# Shaping a helical minibinder for a tautomerase-like domain

The binder covers a surface where two target helices and nearby loops mix charged side chains with exposed leucines. The target is a 4-oxalocrotonate tautomerase-like domain-containing protein from leotiomyceta, and the binder has 68 residues and two helices.

Target sequence: MPLMYLSYTEGTFTPDALNQVVDQITRDGISLEKLPLTPWVHSTTWVFAREYPRAQVFHGGKSTGARGFVALDINVIQGGYSAATKQELIKRVTDTVGKYGDLPTDEPRRVYVIIREVAESNWGFDGQTIDLEMLRNPPEDLKPL

Starting binder: SDDREYEYEFLMDNLETLEQLLADLIEMLEEVEAEGPEKNPELYEEIEEMIEAIEAQIEKVEEKLANL

Predicted complex (target, then binder):
């Protein structure tokens, strides 16, 4: 159930490419957290995507005229990921962005992935703190959020 | 029905993701074994546990697909 913020420069993704990226990173985030890939667990995983005008993306303190800058900010429940699964998530997300995004092919991929671990008591939904154990064993009949 | 087709595609996408992840986890396990699993026994155990969890999820998805 990661909560993600995807920031990218204008021209990096078409609408279809963005949909493919978001769908894939949702499934990868859930499966690497050992959560079941159910409609309910999918609905707990949110991505806010925001396109930035090229003039408002700065590289080395200068505005860029280029596409292909991507920053993914991932909030996860502490204890749901290990160092190994974080590294795998970073790899898979970066590969997915590179597959669907219009990134320069002769340079390192300009993709930052930042993972923040949040204690269960610091994560609220609908006025209640969340519980990782419940997420891993949800009732089968739960409808999506 | 449209609901059954939507559920089929949802489950097939899940299965594809899980199978790709399983393949990656198996490769990671082989790398740790080649280096000597005793060098990092906590990592070795973690990868084994992940493989078991992913295999269990694959079985569950396959069961749901068979019952569509």
């Amino acid at each position: 159930m990661p909560l993600m913020y995807l920031s990218y420069t204008e021209g990096t993704f078409t609408p279809d490419a963005l949909n493919q990226v978001v769908d894939q990173i949702t499934r990868d985030g859930i499966s690497l957290e050992k959560l079941p890939l159910t409609p309910w667990v999918h609905s707990t995983t949110w991505v806010f995507a925001r396109e930035y005008p090229r003039a408002q993306v700065f590289h080395g303190g200068k505005s860029t005229g280029a596409r292909g800058f991507v920053a993914l900010d991932i909030n996860v429940i502490q204890g749901g990921y290990s160092a190994a699964t974080k590294q795998e998530l970073i790899k898979r997300v970066t590969d997915t962005v590179g597959k669907y995004g219009d990134l320069p092919t002769d340079e390192p991929r300009r993709v930052y992935v930042i993972i923040r671990e949040v204690a269960e008591s610091n994560w609220g939904f609908d006025g209640q703190t969340i519980d990782l154990e419940m997420l891993r064993n949800p009732p089968e009949d739960l409808k999506p959020l | 029905s449209d609901d059954r087709e939507y559920e089929y595609e949802f489950l097939m996408d899940n299965l594809e993701t899980l199978e790709q992840l399983l393949a990656d986890l198996i490769e990671m396990l082989e790398e740790v074994e080649a280096e000597g699993p005793e060098k990092n026994p906590e990592l070795y155990e973690e990868i084994e546990e992940m493989i078991e969890a992913i295999e269990a999820q694959i079985e569950k998805v396959e069961e749901k697909l068979a019952n569509l």

All structures and binding outcomes here are computed, and none has experimental support. Each trial mutates the working design, the best binder so far, which changes only when a variant is predicted to beat it.

## Trial 1

Binder Glu46 hydrogen-bonds to target Ser82, and binder Met50 rests on target Leu32, Lys34 and Thr85. How does predicted binding shift with p.Glu46Trp and p.Met50Ala?

Result: It shifts downward. The binder adopts a different pose, with Trp46 against target Leu32, Glu33, Lys34 and Thr85, and Ala50 only grazing Ser31. Redistributing bulk along the second helix may disturb its seating.

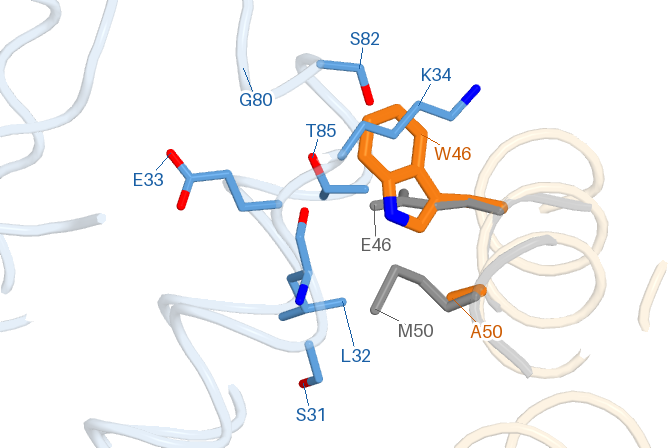
p.Glu46Trp and p.Met50Ala near target Leu32, Lys34 and Thr85, with the old binder overlaid on the new pose, old side chains gray, new ones orange and target residues blue. Only one of the repeated predictions is pictured each time, with dashes for its possible hydrogen bonds; the discussion ignores those that don't recur across predictions.

## Trial 2

On the first helix, Leu21 touches target Ser31 and Leu32, while Asp24 pairs with target Arg92 but lies near the like-charged Glu88. Is predicted binding better after p.Leu21Ile and p.Asp24His?

Result: Better, yes, and both mutations enter the working design. Ile21 packs against target Leu32 and Arg92, and His24 hydrogen-bonds to Glu88 and touches Lys91. Binder Gln20 also bonds to target Arg92. A closer fit or reduced repulsion could explain the gain.

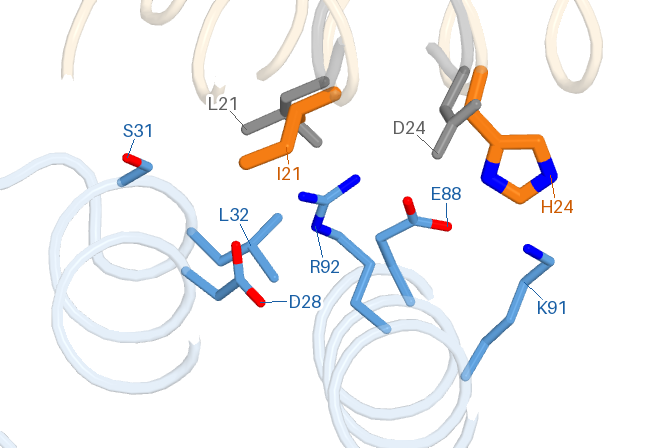
p.Leu21Ile and p.Asp24His with target Leu32, Glu88, Lys91 and Arg92.

## Trial 3

Binder Glu46 now leans on target Ser82. Does p.Glu46Ser gain or lose predicted affinity?

Result: Neither; it is roughly conserved. Ser46 hydrogen-bonds to the backbone of target Ala84, so a small polar residue apparently suffices.

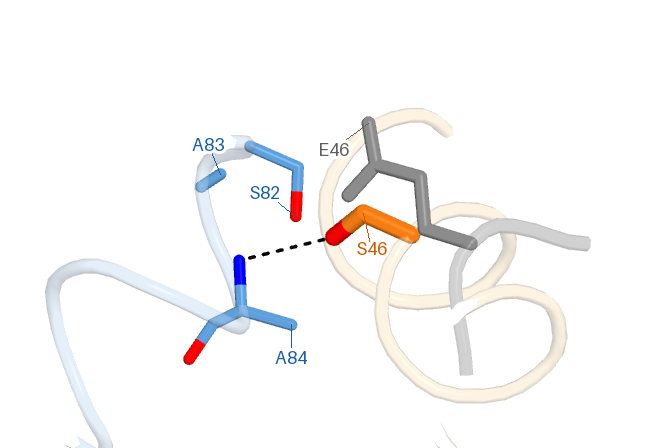
p.Glu46Ser with target Ser82, Ala83 and Ala84.

## Trial 4

Binder Gln57 brushes the target loop from Lys34 to Leu37. Does modelled binding get worse or better with p.Gln57Leu?

Result: Most likely neither. Leu57 lies against target Lys34, while binder Asn14 loses its hydrogen bonds to target Arg27 and Leu37. The changes may cancel.

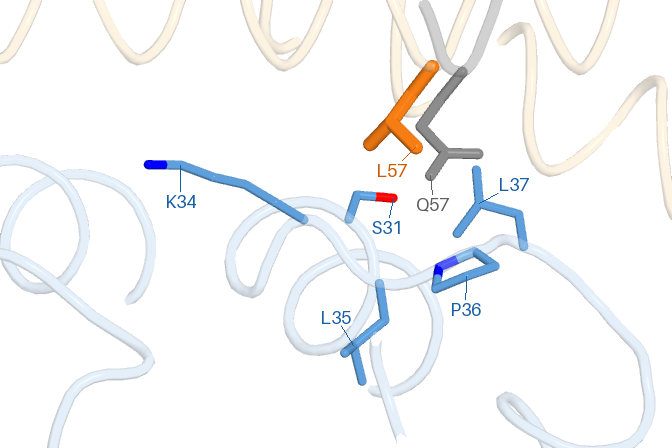
p.Gln57Leu with the target loop from Lys34 to Leu37.

## Trial 5

Binder Asp13 forms a salt bridge with target Arg27 but sits near target Asp23. How does predicted binding shift with p.Asp13Ser?

Result: It hardly shifts. Ser13 still touches target Arg27, and losing an attraction along with a repulsion plausibly evens out.

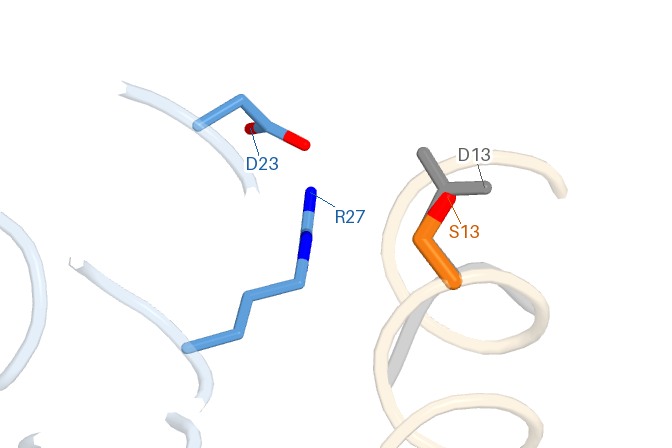
p.Asp13Ser with target Asp23 and Arg27.

## Trial 6

Binder Leu25, on the first helix, has no lasting target contact. Is predicted binding better after p.Leu25Phe?

Result: Better, yes, and Phe25 joins the working design. Its ring reaches target Leu32 and Thr85, probably burying nonpolar surface that leucine cannot reach.

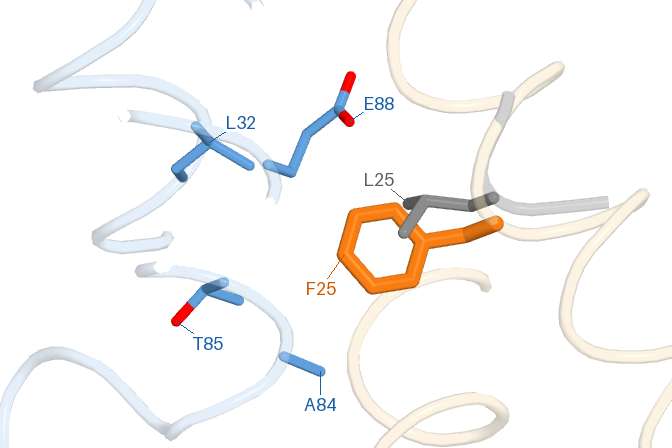
p.Leu25Phe with target Leu32, Ala84, Thr85 and Glu88.

## Trial 7

Binder Gln20 hydrogen-bonds to target Arg92, and Pro37, in the binder's loop, makes no regular contact. Do p.Gln20Gly and p.Pro37Val gain or lose predicted affinity?

Result: Neither; it stays about level. Gly20 scarcely meets target Arg92 and Val37 stays clear, suggesting that the hydrogen bond is dispensable.

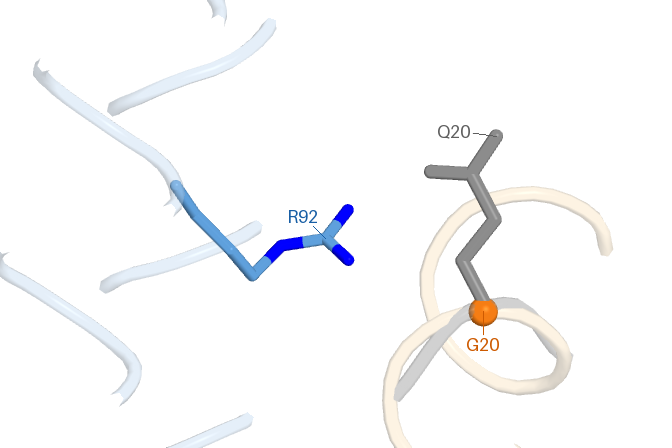
p.Gln20Gly with target Arg92.

## Trial 8

Binder Met50 covers target Leu32, Lys34 and Thr85. Does modelled binding get worse or better with p.Met50Asp?

Result: Most likely neither. Asp50 forms a salt bridge with target Lys34 and a hydrogen bond with Ser82, which may compensate for the lost packing.

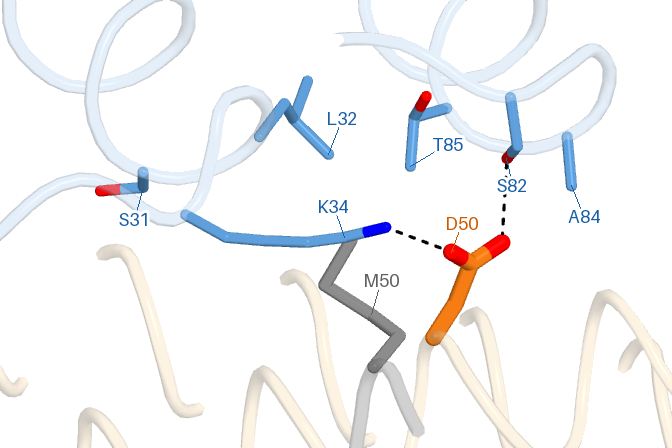
p.Met50Asp with target Leu32, Lys34, Ser82 and Thr85.

## Trial 9

Binder Asn14 hydrogen-bonds to target Arg27 and the Leu37 backbone, while binder Thr17 bonds to target Gln24 and touches Arg27. How does predicted binding shift with p.Asn14Ile and p.Thr17Asn?

Result: It shifts sharply downward. Ile14 packs against target Arg27, Ile30 and Leu37, and Asn17 bonds to Gln24, Asp28, Ser31, Arg92 and the Arg27 backbone. These plentiful contacts do not explain the drop. Depriving Arg27 of a polar side-chain partner may contribute, but neither mutation is tested alone.

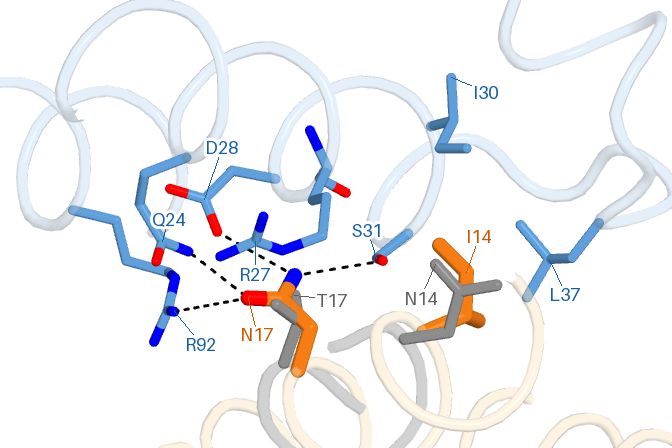
p.Asn14Ile and p.Thr17Asn with target Gln24, Arg27, Asp28 and Leu37.

## Trial 10

Binder Leu43, on the second helix, just grazes target Ala84. Is predicted binding better after p.Leu43Met?

Result: Not better; essentially unchanged. Met43 makes no lasting contact, so this position seems peripheral.

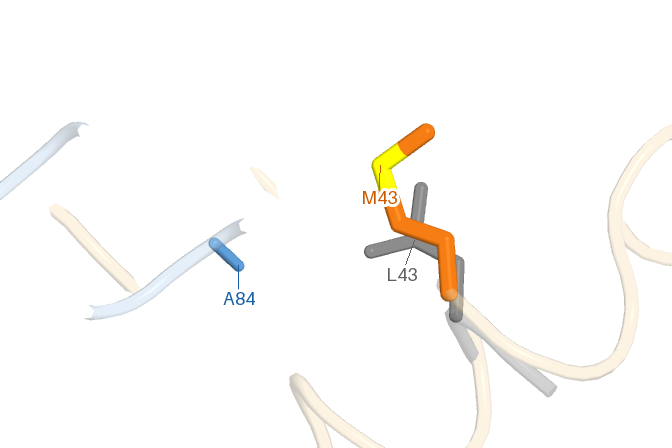
p.Leu43Met with target Ala84.

## Trial 11

Binder Ala53 rests against target Lys34. Does p.Ala53Leu gain or lose predicted affinity?

Result: Neither; it is about the same. Leu53 meets the same lysine, so the extra bulk appears to find little more to cover.

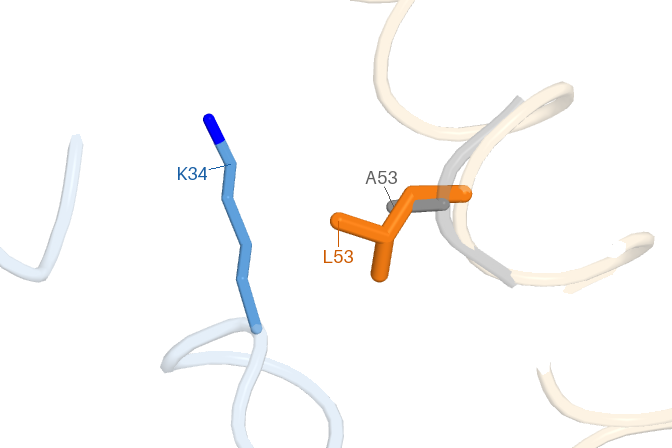
p.Ala53Leu with target Lys34.

## Trial 12

Binder Asn14 bonds to target Arg27 and Leu37, and binder Met50 lies on target Leu32, Lys34 and Thr85. Does modelled binding get worse or better with p.Asn14Asp and p.Met50Asp?

Result: Better, most likely, and the working design takes both. Asp14 forms a salt bridge with target Arg27, hydrogen-bonds to His42 and still touches Leu37. Asp50 again engages target Lys34 and Ser82. Since p.Met50Asp alone is neutral, the gain probably comes from Asp14's charge, by itself or together with Asp50.

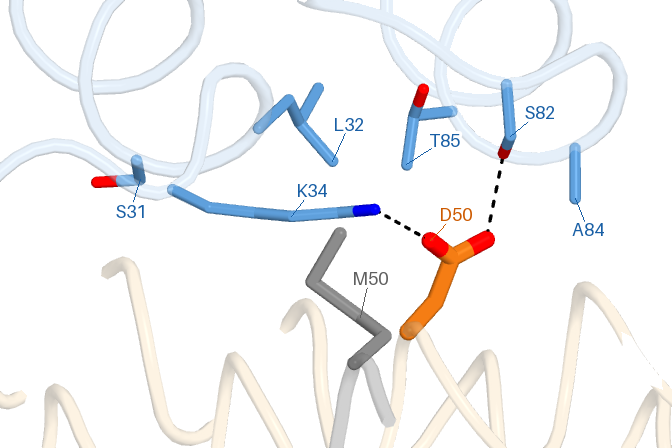
p.Met50Asp with target Lys34, Ser82 and Thr85.

## Trial 13

Late in the second helix, Val61 touches target Leu37, and Lys64 skims target Leu37 and Thr38. How does predicted binding shift with p.Val61Leu and p.Lys64Leu?

Result: It barely moves. Neither leucine holds a target contact, suggesting that this end contributes little.

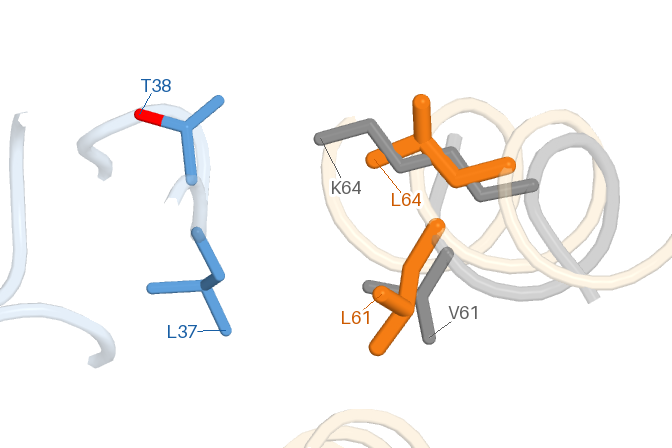
p.Val61Leu and p.Lys64Leu with target Leu37 and Thr38.

## Trial 14

Binder Asp13 pairs with target Arg27 near Asp23, while binder His24 bonds to target Glu88 and touches Lys91. Is predicted binding better after p.Asp13Glu and p.His24Phe?

Result: No, it is far worse. Glu13 keeps the same contacts, whereas Phe24 touches target Glu88 without a hydrogen bond, and binder Phe25 loses contact with that glutamate. A nonpolar ring among charges is the likelier cause, though it is not isolated.

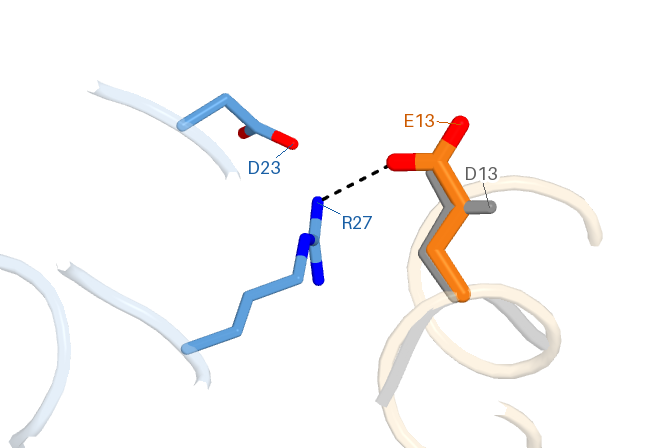
p.Asp13Glu with target Asp23 and Arg27.

## Trial 15

Binder His24 still engages target Glu88 and Lys91. Does the reversion p.His24Asp gain or lose predicted affinity?

Result: Neither; it is largely conserved. Asp24 forms a salt bridge with target Lys91, perhaps offsetting repulsion from Glu88. This hints that Ile21 matters to the gain in trial 2, although the surrounding binder has since changed.

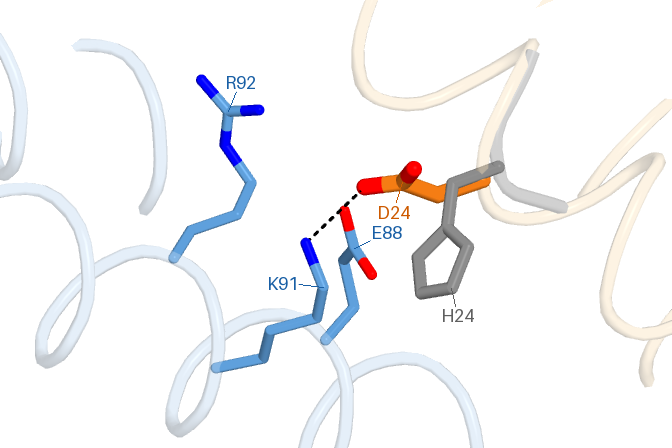
p.His24Asp with target Glu88, Lys91 and Arg92.

## Trial 16

Binder Glu7, early in the first helix, has no persistent target contact. Does modelled binding get worse or better with p.Glu7Met?

Result: Most likely neither. Met7 reaches target Pro39, and binder Phe10 regains target Thr38 and Pro39, but packing at this edge seems to add little.

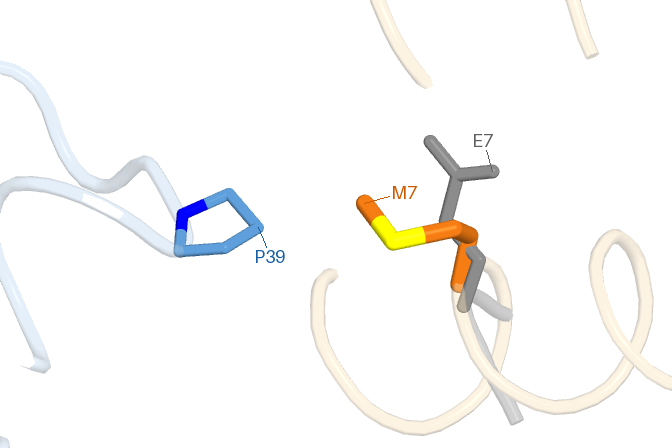
p.Glu7Met with target Pro39.

## Trial 17

Binder Phe10 rests on target His42 and bonds through its backbone to Arg27, while binder Glu46 touches target Ser82. How does predicted binding shift with p.Phe10His and p.Glu46Gln?

Result: It shifts downward. His10 adds a hydrogen bond to target Arg27 but leaves His42, and Gln46 stays on Ser82. Because position 46 tolerates serine, lost phenylalanine packing is the likelier explanation, though the mutations are not separated.

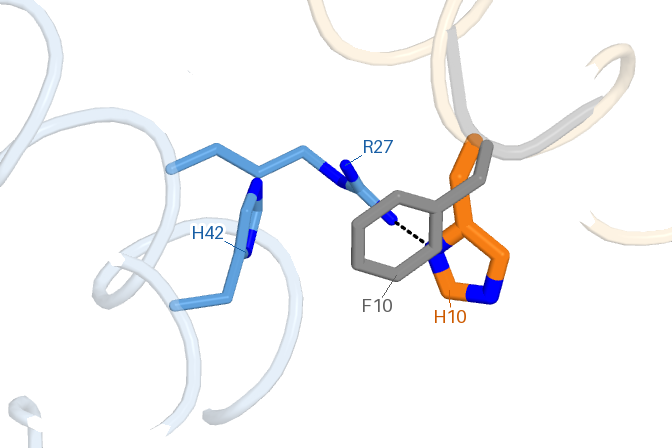
p.Phe10His with target Arg27 and His42.

## The final design

The best design comes from trial 12 and carries p.Asn14Asp, p.Leu21Ile, p.Asp24His, p.Leu25Phe and p.Met50Asp. It is predicted to bind far better than the starting binder, with a confidently modelled interface.

Final binder: SDDREYEYEFLMDDLETLEQILAHFIEMLEEVEAEGPEKNPELYEEIEEDIEAIEAQIEKVEEKLANL

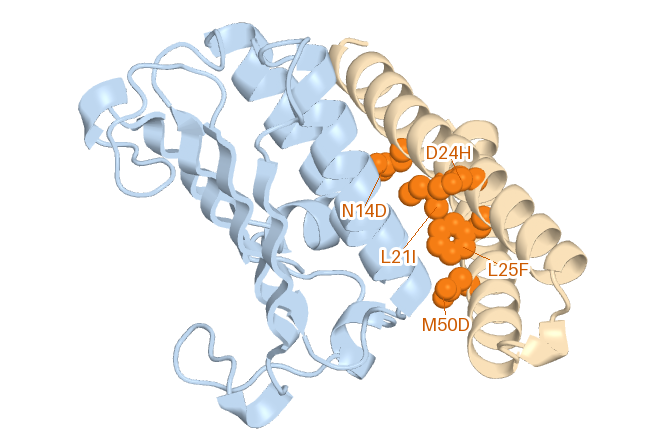
The final complex, with the target pale blue, the binder pale orange and side chains that differ from the start as orange spheres.

## What this target wants

The predictions favor an interface carried mainly by the binder's first helix. Nonpolar Ile21 and Phe25 cover target Leu32, with Phe25 the only gain traced to a single mutation. Acidic Asp14 suits target Arg27 and His42, and Phe10 and Thr17 are best retained beside it. Position 24 appears to need a polar side chain, histidine or aspartate, facing target Glu88 and Lys91. On the second helix, position 50 accepts methionine or aspartate against target Lys34.

Added hydrophobicity at binder positions 7, 53, 57, 61 and 64 brings no predicted benefit. The predictions argue against Trp46 with Ala50, His10 with Gln46, and especially Ile14 with Asn17 or Glu13 with Phe24. Overall, they favor nonpolar side chains over the target's Leu32 and polar partners for its flanking charges.